A minibinder against an Hsp20/alpha crystallin family protein from Nitrospiraceae

The surface that the binder covered was built from two stretches of the target, each running between loop and strand. It offered exposed backbone for hydrogen bonding, small hydrophobic side chains for packing, and a scattering of charges. The 65-residue binder met it with an N-terminal loop and its first and third helices.

Target sequence: MLMRMPAVDVYEEKDNVVIKAEIPGLSKEDISVQVTDSTLTIKGEKKREEEVKEDDYYRCERSFGSFPRAVNLPCDVKADQVKASFKNGVLEVRMPKTEEAKKKAITVKID

Starting binder sequence: GERIKYDGAPAYNEFLERYLGEIRTLDEGLRRLAAYQDREMPRASERSKEFYRQQLRANFRLAHQ

The structures and effects described here are unverified predictions from a computational model, and none was measured.

In the starting complex, the binder's loop ran alongside target residues Asp9 to Glu13, pairing backbone to backbone with Val10 and Glu12. Helix 1 lay against the target's Arg4 to Val8 and Arg69, while helix 3 covered its Pro68 to Pro74 stretch and reached Val10. Each candidate was made from the best design so far, called the parent sequence, and compared with it. All substitutions were in the binder.

In terms of binding the target, p.Glu2Asp, p.Glu17Arg and p.Asn59Ser were together predicted to make the binder inferior to the parent sequence. Binder Glu17 had formed a salt bridge with target Arg4, and binder Asn59 had hydrogen-bonded to the backbone of target Ala70; Glu2 only grazed the target. The candidate could not be placed reliably. Arginine might repel Arg4 and serine might fall short of Ala70, but these effects could not be separated.

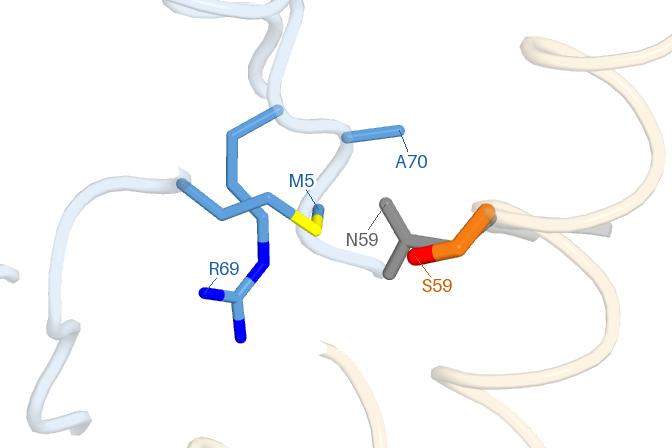
The p.Asn59Ser site near target Met5, Arg69 and Ala70, with the old side chain gray, the new one orange and target residues blue. Dashes in these pictures mark polar contacts in a single prediction; a bond that most other predictions lack is treated as absent in the text.

Versus the parent sequence, the p.Phe51Lys variant was modelled as much the weaker binder. The phenylalanine on helix 3 had rested on target Val10 and Pro74, and with lysine no dependable pose emerged. Putting a flexible, charged side chain on this hydrophobic patch probably sacrificed packing while offering the charge no partner.

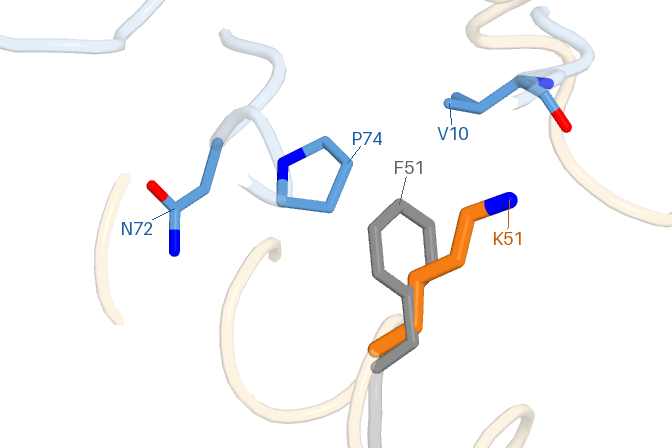
The p.Phe51Lys variant laid onto the parent's pose, beside target Val10, Asn72 and Pro74.

The candidate with p.Phe51Tyr and p.Asn59Phe, set against the parent sequence, was a far weaker binder in the prediction. Its position on the target was uncertain. Tyrosine kept the ring but brought a hydroxyl toward target Val10 and Pro74, while phenylalanine could not replace the hydrogen bond from binder Asn59 to target Ala70. Either could have been responsible.

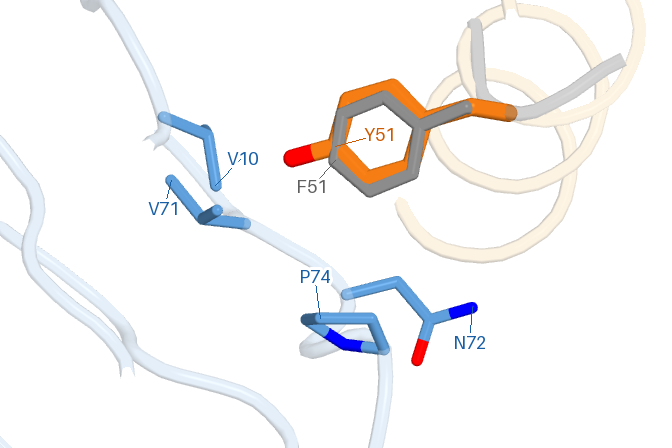
The p.Phe51Tyr site laid onto the parent's pose, with target Val10, Val71, Asn72 and Pro74.

For target binding, p.Ile4Glu, p.Lys5Glu and p.Ala9Tyr were expected to leave the binder inferior to the parent sequence. Binder Ile4 had paired through its backbone with target Glu12, Lys5 had lain against target Asp9 and Tyr11, and Ala9 had just brushed target Val8 and Asp9. No reliable complex was obtained. The new glutamates may have been repelled by this already acidic stretch of the target, or the tyrosine may have been too large.

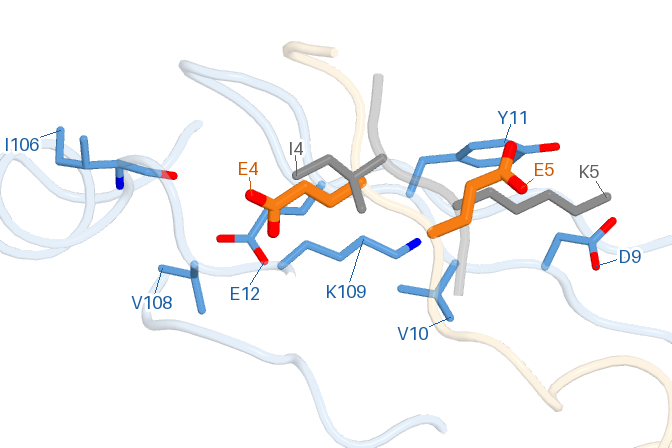
The p.Lys5Glu and p.Ile4Glu sites alongside target Asp9, Val10, Tyr11 and Glu12.

Compared with the parent sequence, the p.Glu17Leu variant was predicted to be the weaker binder. Leucine could make neither the glutamate's salt bridge with target Arg4 nor its hydrogen bond to the backbone of target Met5, and the pose became uncertain. As a lone substitution, it suggested that polar interactions at this position were worth more than added hydrophobic surface.

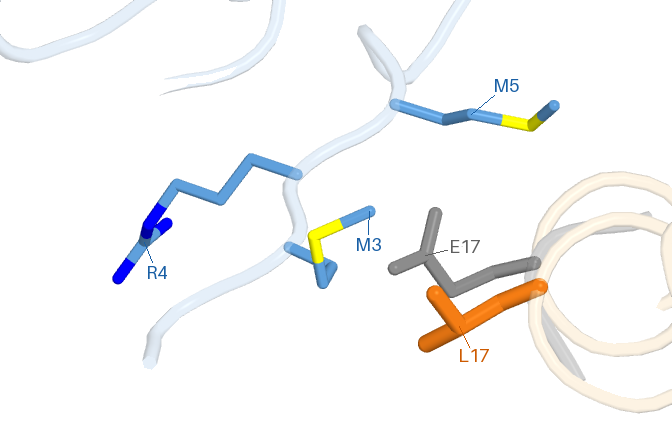
The p.Glu17Leu site facing target Met3, Arg4 and Met5.

The p.Tyr12Phe and p.Ala63Tyr candidate, set against the parent sequence, was computed to be a far stronger binder. Binder residue 12 only grazed target Arg69 before and after, and residue 63 had no persistent contact in either form. Elsewhere, binder Ile4 settled against target Glu12 and Gln54 against target Asn72, while Tyr6 and Phe51 lost their packing on target Pro74. These small changes did not explain so large a gain, and neither substitution could be credited alone. Both were carried forward.

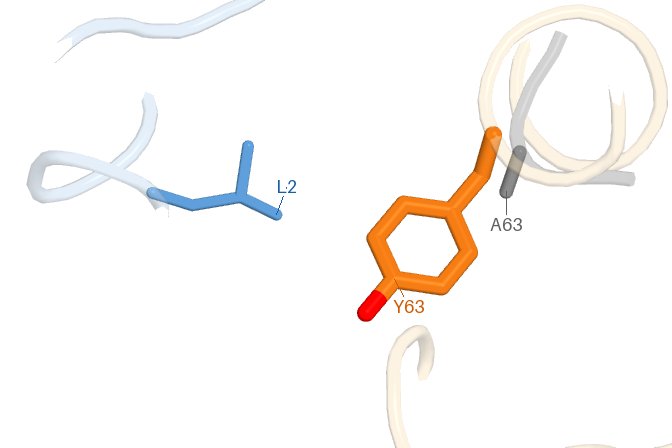
The p.Ala63Tyr site with target Leu2.

In terms of binding the target, p.Tyr6Ser, p.Ala58Tyr and p.Tyr63Trp were predicted to make the binder far inferior to the parent sequence. The model found no trustworthy pose. Serine was probably too short to keep the hydrogen bond from binder Tyr6 to target Glu12. The other substitutions both added bulk to helix 3, where Ala58 had sat just within reach of target Ala70 and Asn72, so crowding was also possible.

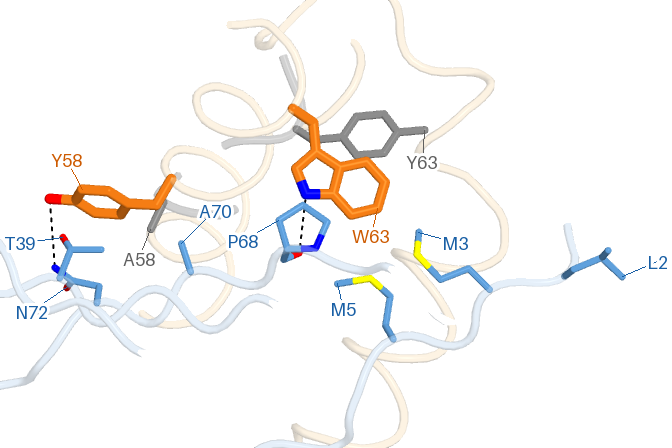
The p.Tyr63Trp and p.Ala58Tyr sites near target Met5, Pro68, Ala70 and Asn72.

Versus the parent sequence, the p.Leu20Ile variant was modelled as the stronger binder. Both side chains made only glancing contact with target Met5, so the contacts offered no explanation. The differently branched isoleucine may have subtly adjusted how helix 1 sat. It was retained in the new parent sequence.

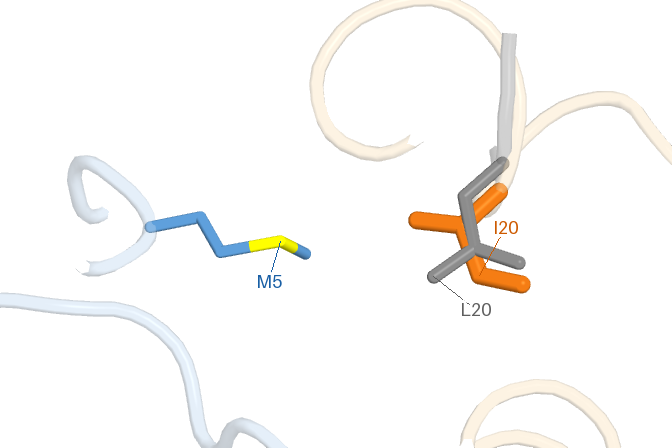
The p.Leu20Ile site beside target Met5.

The candidate carrying p.Asn13Tyr, p.Leu16Asp and p.Ile20Thr was, against the parent sequence, a far weaker binder by prediction. It had no dependable pose, and much of the contact face of helix 1 had been altered. Binder Asn13 had lain on target Ala7 and hydrogen-bonded to Arg69 and the backbone of Val8, a compact arrangement that tyrosine would struggle to copy. Aspartate also removed the leucine that had covered target Met5 and Arg69, and threonine made position 20 more polar.

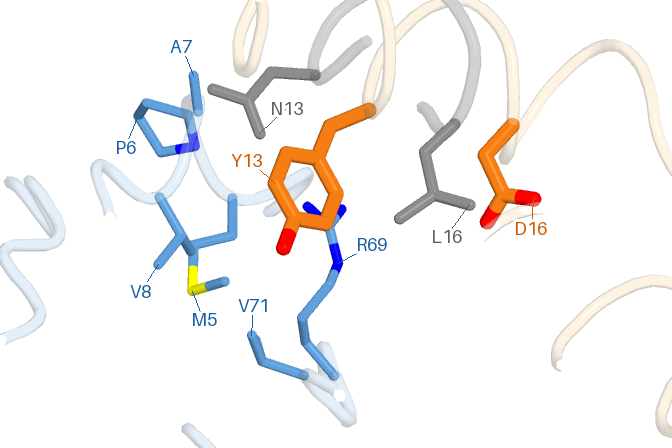
The p.Asn13Tyr and p.Leu16Asp sites against target Met5, Ala7, Val8 and Arg69.

For target binding, p.Glu2Lys, p.Arg3His and p.Gln55Tyr were computed to leave the binder far inferior to the parent sequence. The binder shifted on the target. Lys2 remained peripheral, while His3 touched target Glu13 without the arginine's salt bridge or its packing on target Tyr11. Binder Gln55 had hydrogen-bonded to the backbone of target Asn72, but tyrosine lay on target Ala7 and Val8 instead, and binder Asn13 lost its hold there and on Arg69. The ring may thus have displaced Asn13. New contacts from binder Tyr6 to target Val10 and Phe12 to target Ala7 apparently did not compensate.

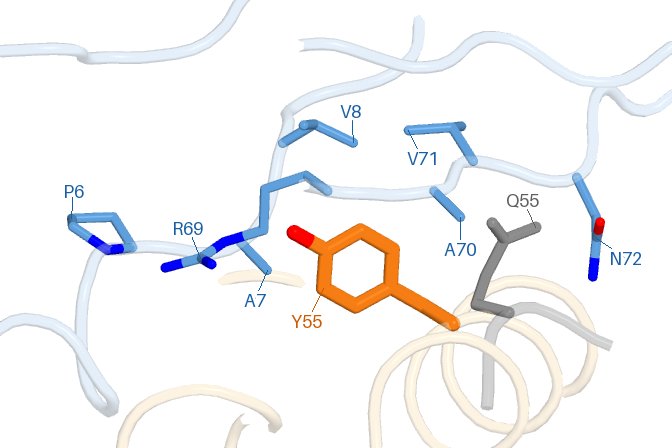
The p.Gln55Tyr site with target Ala7, Val8, Arg69 and Asn72.

Relative to the parent sequence, the variant with p.Ala58Ile and p.Asn59Val was expected to be much the weaker binder. It could not be placed with any certainty. Valine had no polar group to take over the asparagine's hydrogen bond to the backbone of target Ala70, and isoleucine added bulk near target Ala70 and Asn72. Adjacent beta-branched residues might also have strained helix 3.

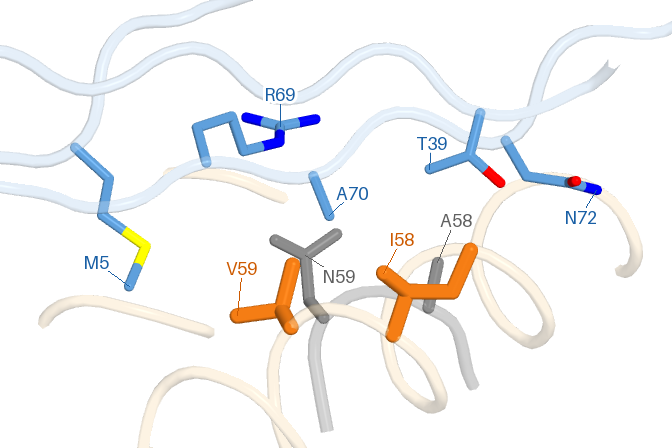
The p.Asn59Val and p.Ala58Ile sites near target Arg69, Ala70 and Asn72.

The p.Ile4Val, p.Lys5Phe and p.Ala34Asp candidate, set against the parent sequence, was predicted to be a stronger binder. Valine kept the backbone hydrogen bond to target Glu12, although it lost the isoleucine's packing there. Phenylalanine lay on target Tyr11 as lysine had, plausibly giving that ring a better partner, and binder Ala9 came to rest on target Asp9. Residue 34, on helix 2, made no lasting contact in either form. The credit could not be divided, and all three substitutions were carried forward.

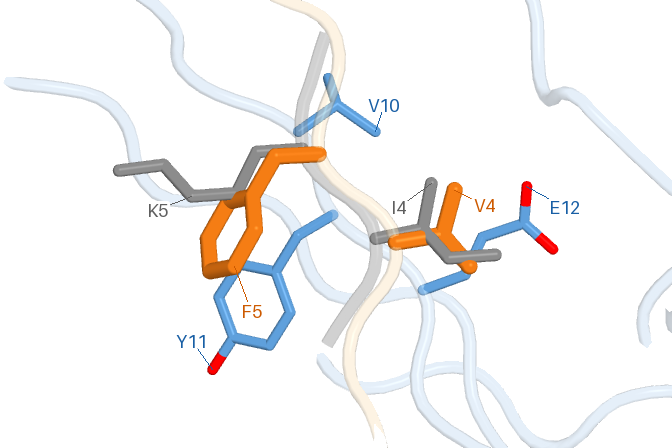
The p.Ile4Val and p.Lys5Phe sites along target Val10, Tyr11 and Glu12.

In terms of binding the target, p.Val4Ala, p.Tyr6Leu and p.Ala58Thr were modelled as making the binder far inferior to the parent sequence. Ala4 touched target Tyr11 but no longer paired with Glu12, Leu6 lost steady contact, and binder Arg3 let go of target Tyr11 and Glu13. On helix 3, Thr58 packed on target Ala70 and hydrogen-bonded to Asn72, and binder Gln55 reached target Val71, although Gln54 left Asn72. The loosened loop seemed to outweigh these new contacts.

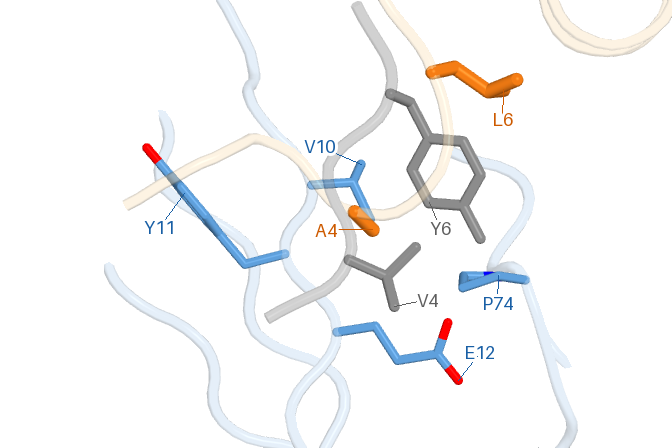
The p.Val4Ala and p.Tyr6Leu sites with target Val10, Tyr11, Glu12 and Pro74.

Versus the parent sequence, the p.Glu22Arg variant was predicted to be about as good a binder. Neither side chain made sustained contact with the target, which probably explained why a full charge reversal on helix 1 mattered so little. The parent sequence kept its glutamate.

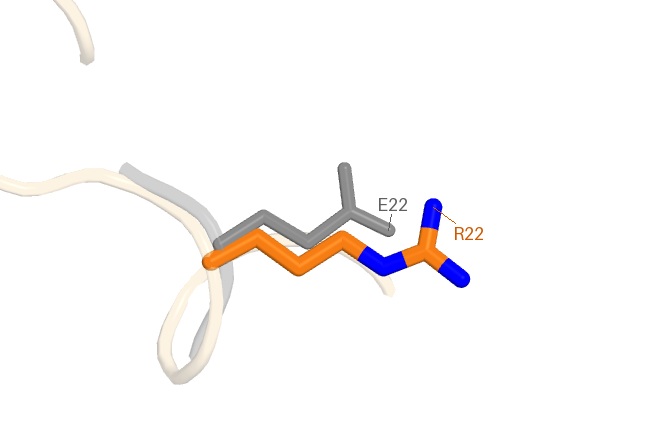
The p.Glu22Arg site, with no target residue close enough to be drawn.

The p.Tyr6Asn variant, set against the parent sequence, was computed to be a far weaker binder. Asparagine did not keep the tyrosine's hydrogen bond to target Glu12, or any steady contact. The neighboring binder residues suffered too: Arg3 lost its salt bridge to target Glu13, Val4 its backbone bond to Glu12, and Phe5 its packing on Tyr11. Val4 now touched that target tyrosine and binder Glu17 engaged target Met5, to little apparent benefit. This lone substitution suggested that binder Tyr6 held the whole loop in place, with a reach that serine, leucine and asparagine all lacked.

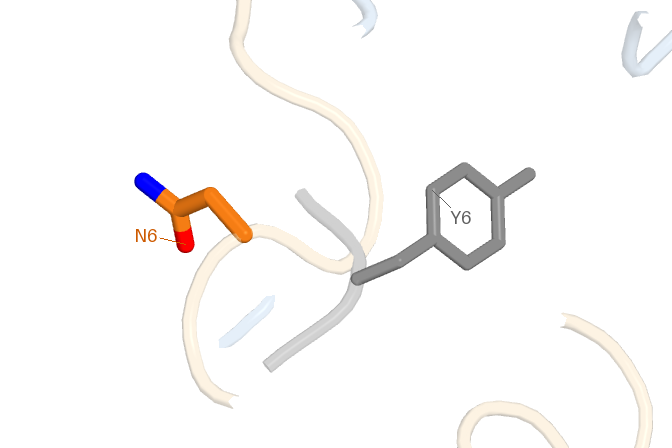
The p.Tyr6Asn site, with the old binder laid onto the new pose and no target residue near enough to be drawn.

For target binding, p.Ala9Tyr on its own was predicted to make the binder far inferior to the parent sequence. The alanine had sat against target Asp9, whereas the tyrosine lay on target Val8 and Val10, and binder Tyr6 also gained packing on Val10. The contacts alone did not explain the decline. A large ring may have wedged into a place suited to a methyl group, which would also fit the earlier candidate containing this substitution.

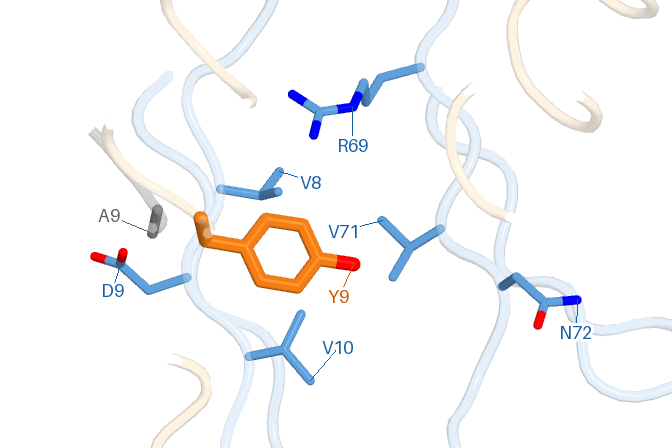
The p.Ala9Tyr site beside target Val8, Asp9 and Val10.

Compared with the parent sequence, the variant with p.Gln55His and p.Leu62Tyr was modelled as much the weaker binder. No reliable pose was found. Histidine may have been unable to reproduce the glutamine's hydrogen bond to the backbone of target Asn72. Binder Leu62 had nestled among target Thr41, Pro68, Arg69 and Ala70, where a longer, flat tyrosine might fit poorly.

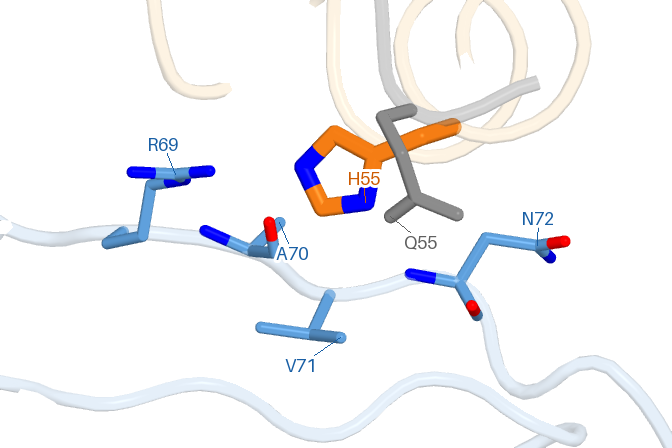
The p.Gln55His site laid onto the parent's pose, near target Arg69, Ala70, Val71 and Asn72.

The p.Leu16Glu variant, set against the parent sequence, was expected to be a far weaker binder. The leucine had packed on target Met5 and Arg69, and with glutamate the placement became uncertain. Although an acid beside an arginine might look attractive, this position appeared to need hydrophobic packing, consistent with the earlier candidate that carried aspartate here.

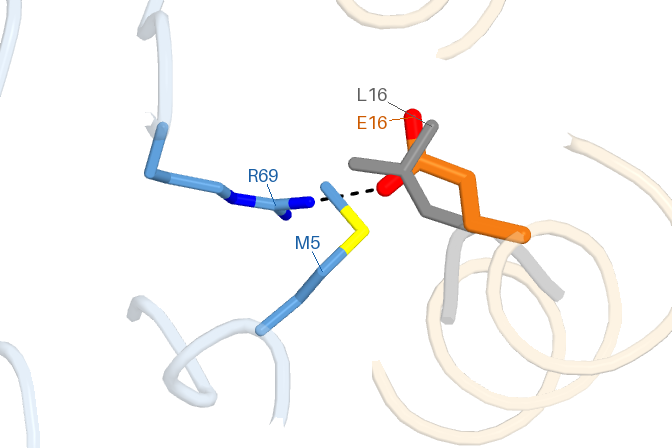
The p.Leu16Glu site between target Met5 and Arg69.

In terms of binding the target, p.Val4Glu and p.Glu17Asp were predicted to make the binder far inferior to the parent sequence. The model again gave no dependable complex. Glutamate at position 4 put a negative charge beside target Glu12, while aspartate at 17 kept its charge but may have been too short to reach target Arg4. Their contributions could not be told apart.

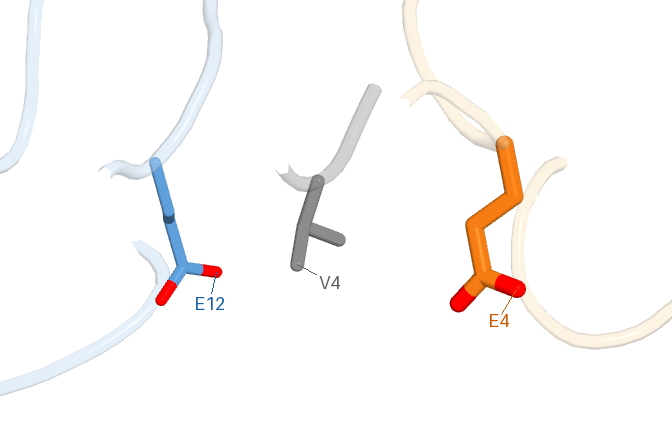
The p.Val4Glu site laid onto the parent's pose, next to target Glu12.

The best design overall therefore carried p.Ile4Val, p.Lys5Phe, p.Tyr12Phe, p.Leu20Ile, p.Ala34Asp and p.Ala63Tyr, and was predicted to bind far better than the starting design.

Final binder sequence: GERVFYDGAPAFNEFLERYIGEIRTLDEGLRRLDAYQDREMPRASERSKEFYRQQLRANFRLYHQ

Its interface was modelled with confidence. Binder Phe51 was back against target Pro74, and Tyr63, which had shown no steady contact when introduced, now packed on target Met5 and Pro68 and hydrogen-bonded to the Pro68 backbone.

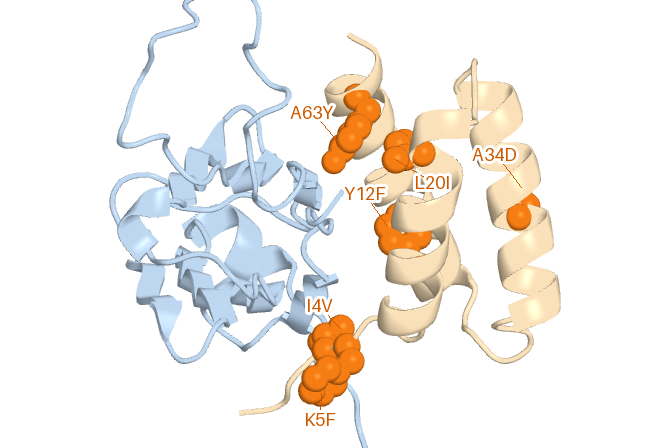
The whole final complex, with the target pale blue, the binder pale orange and side chains that differ from the start as orange spheres.

Along the target's Asp9 to Glu13 stretch, the predictions favored a binder with arginine at 3 for Glu13, a branched hydrophobic residue at 4 with its backbone paired to Glu12, phenylalanine at 5 on Tyr11, and especially tyrosine at 6 for Glu12. On helix 1 they favored a small residue at 9, asparagine at 13 for target Val8 and Arg69, leucine at 16 on target Met5 and Arg69, glutamate at 17 for target Arg4, and isoleucine over leucine at 20. On helix 3 they favored phenylalanine at 51 on target Val10 and Pro74, amides at 55 and 59 for the backbone of target Asn72 and Ala70, and leucine at 62 and tyrosine at 63 around target Pro68.

The evidence was firmest at binder positions 6, 9, 16, 17, 20 and 51, which had been changed singly; the rest came from combined substitutions and modelled contacts. The predictions argued against charge at 16 or 51, a shorter side chain at 6, bulk at 9 and loss of the acid at 17. More tentatively, they disfavored glutamates at 4 and 5, and rings or hydrophobic groups in place of the amides that bonded to the target's exposed backbone.